The target is a type II toxin-antitoxin system RelE/ParE family toxin from Bacteroidota: MYSLNIRLLAKEDIQEIVDYYDEKVPTVTDKFLTALFSDIELLKKNPLLFEKKYRDTRVRFMKHFPFGVHYRLVNNKVEILAVLHTSRNPKIWEER

The starting binder is a 112-residue nanobody: EVQLVESGGGLVQAGGSLRLSCVASGITIGDNVMAWYRQPPGNERDWVATIADNLELYADSVKGRFTVSRDNAKNTLYLQMNSLEPEDTATYYCWDFRNKIWGQGTLVTVSS

A model of the two together, with the target as the first chain:
Amino acid sequence: MYSLNIRLLAKEDIQEIVDYYDEKVPTVTDKFLTALFSDIELLKKNPLLFEKKYRDTRVRFMKHFPFGVHYRLVNNKVEILAVLHTSRNPKIWEER
Amino acid sequence: EVQLVESGGGLVQAGGSLRLSCVASGITIGDNVMAWYRQPPGNERDWVATIADNLELYADSVKGRFTVSRDNAKNTLYLQMNSLEPEDTATYYCWDFRNKIWGQGTLVTVSS
């Protein structure tokens, strides 16, 4: 089991999504968080499960939500770099 | 057997404070993602706060008033609740995302 580090920009991404659902459809917020943190627990157990998509960054696409969890394995830590909408331009991923 | 046991609930006047505890046994919560939920009388459970490493997330209704924290040495999750309002009346539950288990709940009643 690897330790976890959620970088500042990823924290902001997650908070922005939570704020959006809390405002629009509060019952969805819980479902999103459950799915997100279930995926993060999977990454802490098996960080190499998903292939690299750009540079050293791997992406777990959430099953029921239109977001990807962008991460790296760095010094035995799973570092969450971003949580981004899957319809965003892939070039935006590379700037994070 | 694996258990989460909430405590610290009670009756408090509006504007008051309470600190809830969730003690884990049979597991080590370590750096698990943990959350607080609440179930108001006659309603479904609502998310309150989540802690994951140094990330703390709060529902809009509790931002600025509630603080989630934990003490890994005591295997305990906390919820500090300040500036309580009658709408905060609920049974509060802790949740462990890794083991997918709930506690039994602790009742908080906020009188006006």

The site is mostly helical, with a strand at target L4, N5 and I6. Hydrophobic target residues, including I6, I14, V18, L33 and F37, lie among charged ones such as K11, D19, E41 and K44. The nanobody meets them with all three CDR loops and part of its framework. All structures and binding outcomes here are computed, not measured.

Each design makes substitutions in the parent sequence, the best binder so far. Numbering is sequential along each chain and follows no antibody scheme.

The first design is D31->A + D53->E. In CDR1, D31 hydrogen-bonds through its backbone to target K44, while D53 in CDR2 rests against target L4. The predicted effect on affinity is detrimental. A31 only grazes K44, and E53 bonds to the backbone of L4. Binder R98 and K100 also lose polar links to target E41 and S38, which may outweigh the gains.

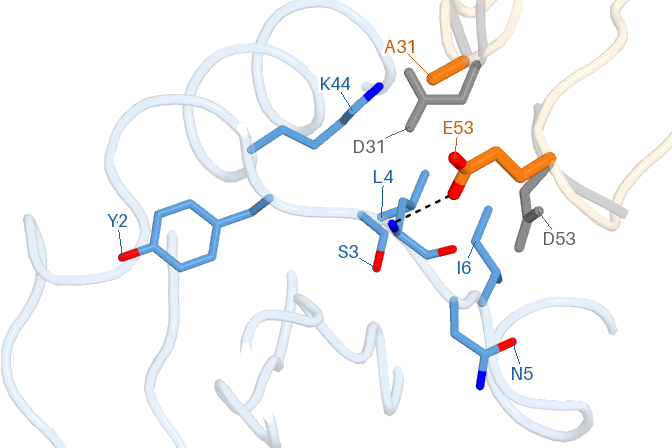
D31->A + D53->E near target L4 and K44, with old side chains gray, new ones orange and target residues blue. These views use one predicted model apiece and draw its polar contacts as dashes; only those that persist from model to model count as bonds in the text.

A52->N + D53->E changes adjacent CDR2 residues that touch target F37 and L4, respectively. Introducing the pair sharply lowers predicted affinity, and no reliable binding arrangement emerges. Since the previous design also has E53, the larger drop suggests that asparagine fits poorly in alanine's small space beside F37.

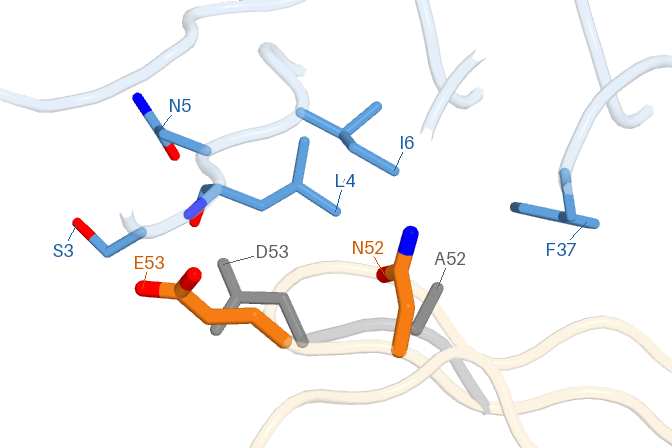
A52->N + D53->E overlaid on the parent's pose, near target L4 and F37.

In G30->S + F97->W, the CDR1 glycine has no lasting target contact, and F97 in CDR3 lies against target T34 and F37. These substitutions push modelled binding upward, and the design becomes the parent sequence. W97 keeps both contacts and reaches target S38, while S30 makes no steady contact. Binder D53 also gains a salt bridge to target K44, and binder N54 gains hydrogen bonds to target N5 and I6. The larger ring plausibly helps by covering more of the helix, though neither substitution is tested alone.

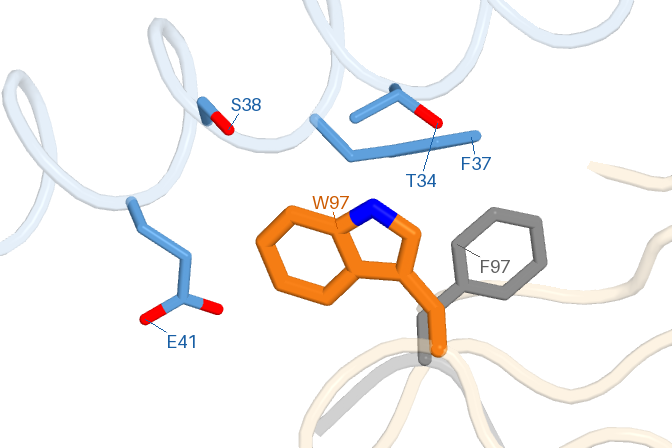
F97->W beside target T34, F37 and S38, with the old binder overlaid on the new pose.

A52->Q + W97->F replaces the alanine on target F37 and the tryptophan spanning target T34, F37 and S38. The expected effect on affinity is strongly detrimental. Q52 touches target L4 and F37, but the binder shifts, F97 sits on target L33 and T34, and the salt bridge to target K44 breaks. Crowding at position 52 would fit both this result and the asparagine one, although the smaller ring may contribute.

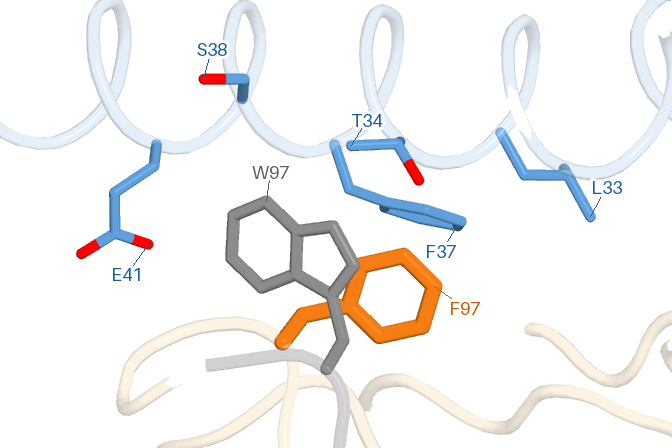
W97->F beside target L33, T34, F37 and S38.

N54->E + W97->F pairs the same ring change with a CDR2 substitution. N54 hydrogen-bonds to target N5, the I6 backbone and, through its own backbone, K11. Introducing both lowers computed affinity. E54 forms a salt bridge with K11 but gives up the strand bonds, and F97 falls short of target S38. The new charge pair apparently cannot repay these losses.

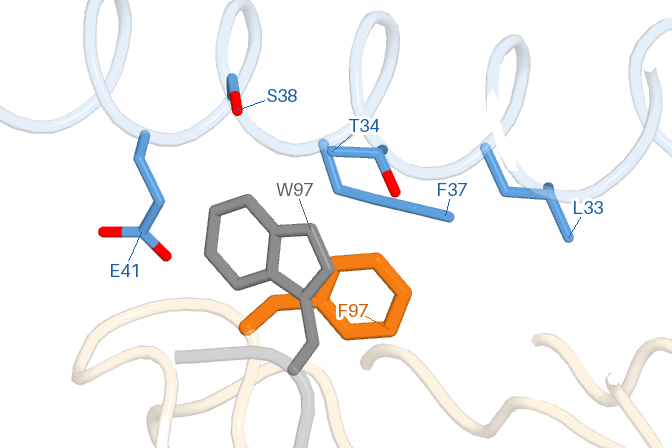
W97->F near target T34, F37, S38 and E41.

L57->F + Y58->G lies further along CDR2, where L57 packs against target I14 and Q15 and the Y58 backbone bonds to Q15. The pair pushes predicted binding steeply downward, leaving the binder's placement uncertain. Phenylalanine may be too bulky here, and glycine may loosen the backbone that holds it.

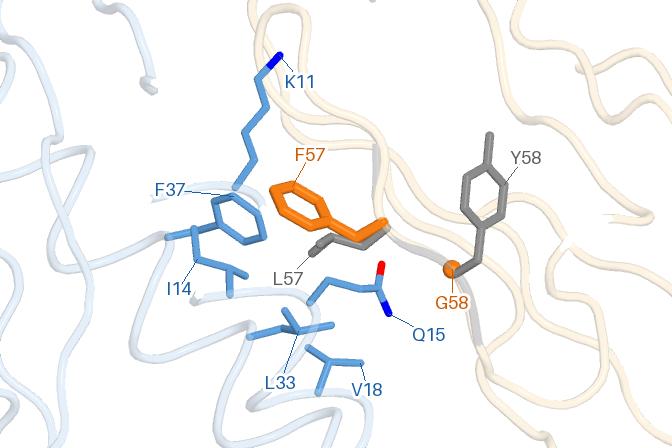
L57->F + Y58->G overlaid on the parent's pose, near target I14, Q15 and V18.

L55->E + L57->T replaces both CDR2 leucines. L55 nestles among target I6, K11, I14 and F37, next to L57 on target I14 and Q15. The modelled effect on affinity is severely detrimental. There is no dependable complex to inspect, but burying a carboxylate among largely nonpolar side chains is probably costly, and threonine offers less hydrophobic surface than leucine.

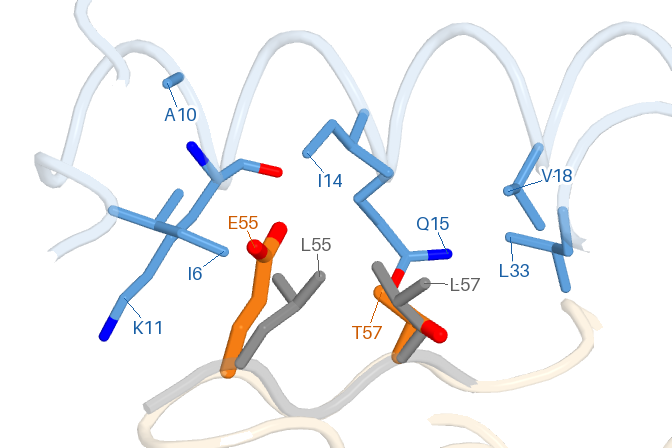
L55->E + L57->T overlaid on the parent's pose, near target I6, K11, I14 and Q15.

L55->Y + L57->I exchanges the same leucines, both touching target I14, for an aromatic residue and an isomer. Introducing them greatly lowers expected affinity, and the binder cannot be placed with confidence. Tyrosine may overfill the space at 55, or isoleucine's branching may suit 57 poorly.

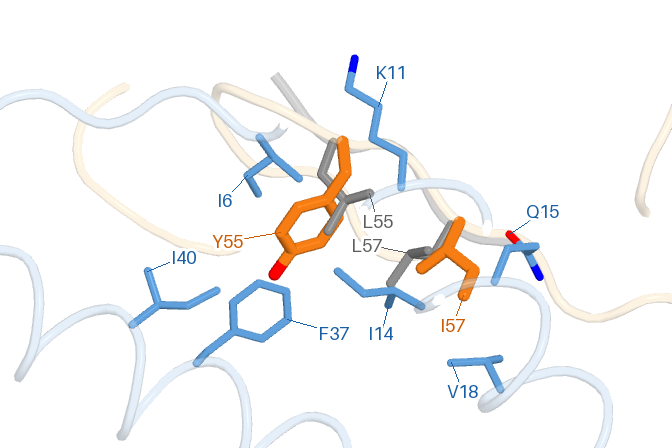
L55->Y + L57->I overlaid on the parent's pose, near target I6, I14, Q15 and F37.

L55->F + L57->S puts a nonpolar ring at the position facing target I6 and F37, and a small polar residue at the one facing target I14 and Q15. This drives computed binding far downward, again without a trustworthy pose. Excess bulk at 55 and lost packing at 57 are both plausible causes.

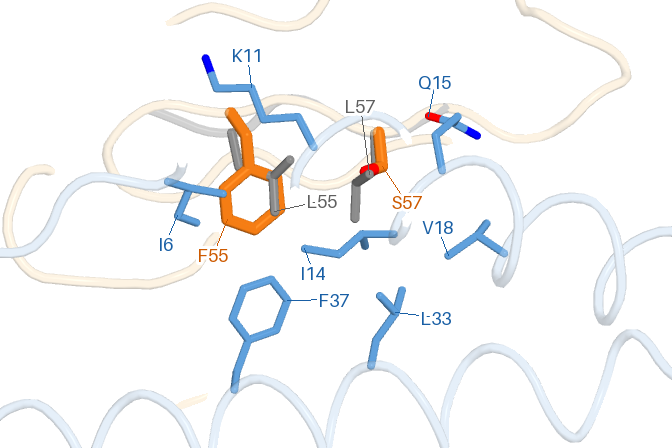
L55->F + L57->S overlaid on the parent's pose, near target I6, I14, Q15 and F37.

T50->S + D53->G trims two CDR2 side chains. T50 touches target F37, and D53 touches target L4 while pairing with K44. The predicted effect on affinity is detrimental. S50 still meets F37, but G53 has no salt bridge and hardly reaches L4, and binder L55 slips off F37. Lost contacts and a more flexible loop may explain the decline.

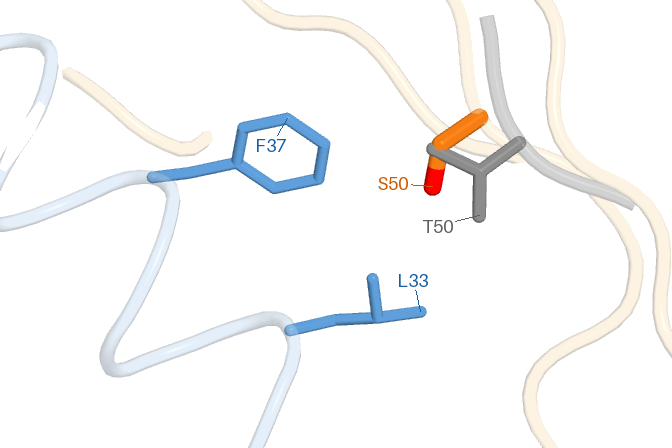
T50->S beside target L33 and F37.

D53->N + N54->S alters the residues that follow the target strand from L4 to I6 and also engage target K44 and K11. Introducing the pair lowers modelled affinity substantially. N53 bonds to the L4 backbone and S54 to K11, but the binder moves, and its L55 leaves target I6, I14 and F37. The new hydrogen bonds seem a poor trade for that packing and the K44 salt bridge.

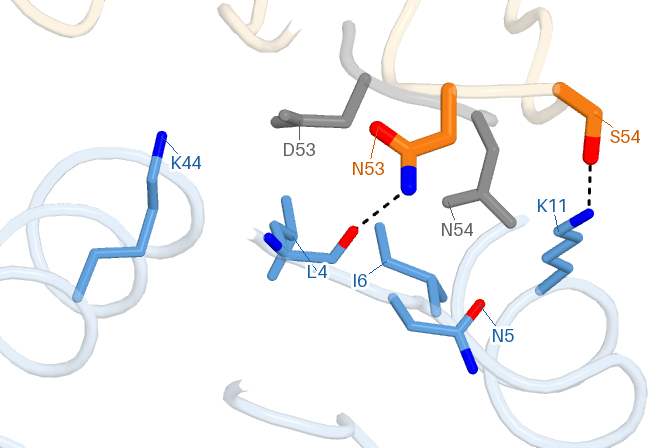
D53->N + N54->S near target L4, N5, I6, K11 and K44.

N54->E + W97->Y revisits the asparagine bonded to target N5 and I6 and the ring on target T34, F37 and S38. Basically, predicted binding goes nowhere, and the parent sequence stays. E54 only brushes target K11, while Y97 covers T34 and F37. The earlier E54 design differs only in having F97, so tyrosine appears preferable to phenylalanine in this background. The contacts do not explain why.

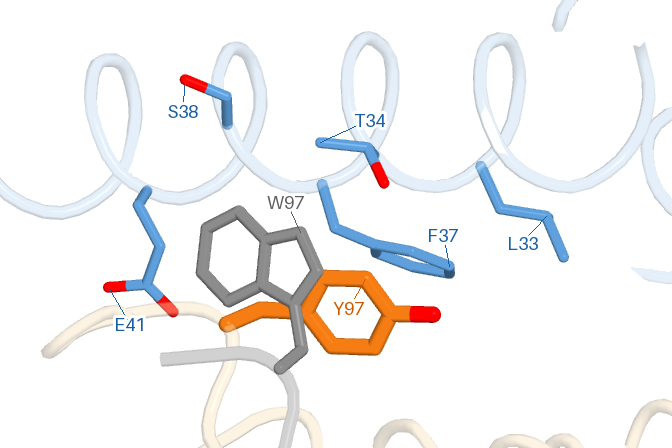
W97->Y beside target T34, F37 and S38.

N54->R + L55->N replaces that strand-binding asparagine and the leucine among target I6, K11, I14 and F37. The computed effect on affinity is strongly detrimental, and no convincing complex forms. Arginine may be repelled by K11, while asparagine at 55 would put a polar amide in hydrophobic surroundings.

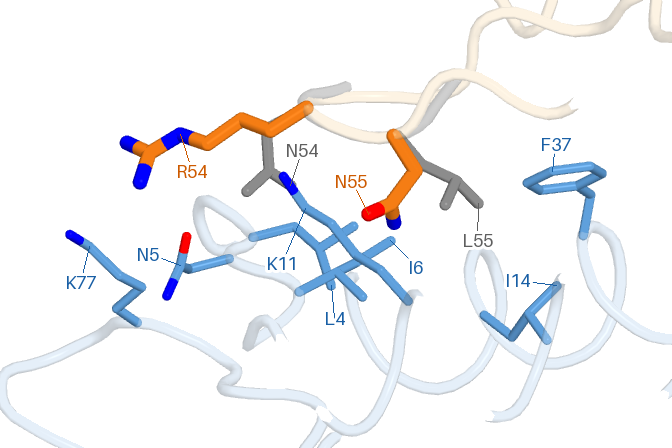
N54->R + L55->N overlaid on the parent's pose, near target N5, I6, K11 and I14.

D53->A + L57->A shortens the aspartate contacting target L4 and K44 and the leucine on target I14 and Q15. Introducing the alanines sharply lowers predicted affinity and leaves the pose unresolved. Removing the side chain at 53 costs less in the earlier glycine design, which hints that lost packing at 57 matters here.

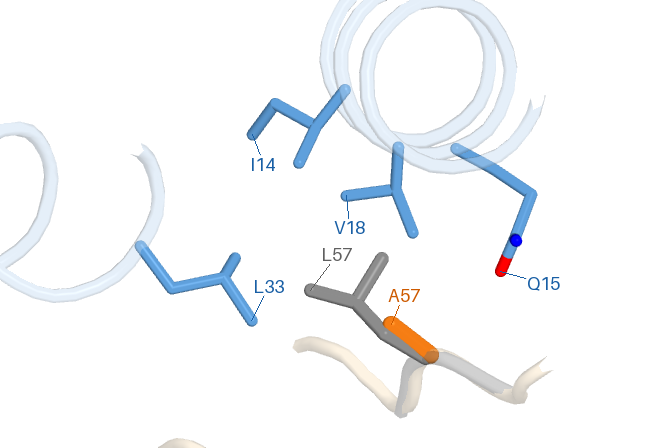
L57->A overlaid on the parent's pose, near target I14, Q15 and V18.

L55->H + Y58->R changes the leucine touching target I6, K11, I14 and F37 and the tyrosine whose backbone bonds to target Q15. Together they push expected binding far downward, with no reliable placement. Histidine's polar ring probably suits the hydrophobic patch poorly, though arginine may share the blame.

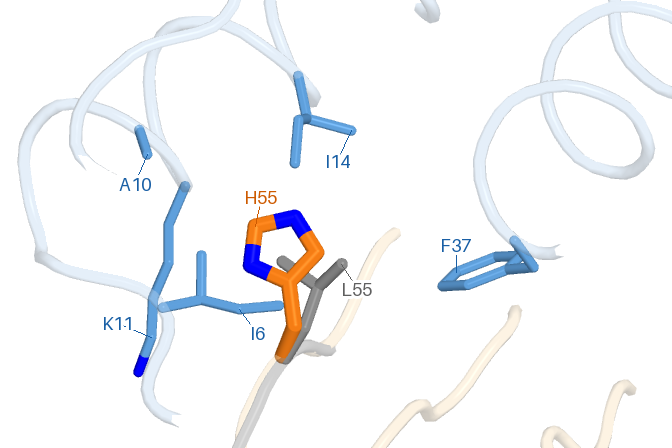
L55->H overlaid on the parent's pose, near target I6, K11, I14 and F37.

L55->I + R98->N changes that same leucine and the CDR3 arginine that forms a salt bridge with target E41. The predicted effect on affinity is beneficial, and this design becomes the parent sequence. I55 keeps contact with target I6, K11, I14 and F37, binder L57 regains contact with F37, and N98 scarcely reaches E41. Isoleucine may improve the hydrophobic fit, and the salt bridge appears dispensable here, but the two contributions cannot be separated.

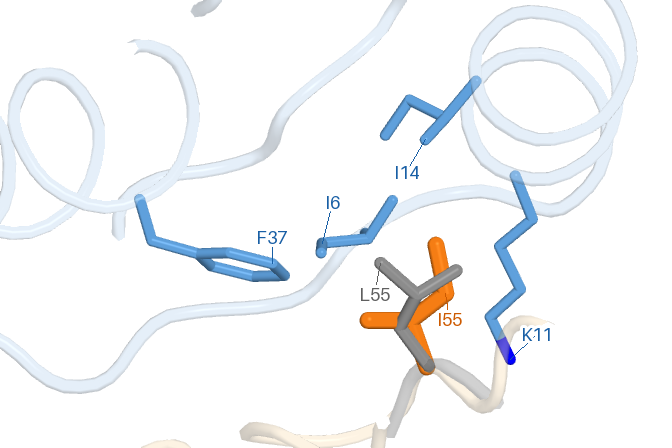
L55->I among target I6, K11, I14 and F37.

The best design overall carries G30->S + L55->I + F97->W + R98->N and is predicted to bind far better than the start, with a confidently modelled interface: EVQLVESGGGLVQAGGSLRLSCVASGITISDNVMAWYRQPPGNERDWVATIADNIELYADSVKGRFTVSRDNAKNTLYLQMNSLEPEDTATYYCWDWNNKIWGQGTLVTVSS

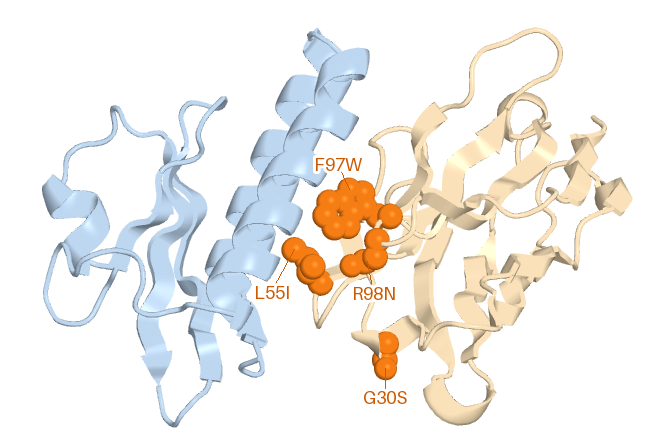
The final complex, with the target pale blue, the binder pale orange and side chains that differ from the start as orange spheres.

Against this target, the predictions favor closely fitted packing around target F37 and I14. On the binder, that means isoleucine or leucine at 55, leucine at 57, a small alanine at 52 and a large aromatic at 97, where tryptophan is retained and tyrosine is a possible alternative. Binder V33 and T50 also meet F37, and framework W47 covers target V18, T29 and L33.

Around this core, the predictions favor keeping binder D53 for target K44 and binder N54 for the target strand. Framework Y37 and K63 pair with target D30 and D19, although no design tests them. Since all substitutions come in pairs, the cautions are inferences: avoid larger side chains at 52, polar or aromatic ones at 55, shrinking or enlarging 57, and new polar contacts that come at the expense of hydrophobic packing.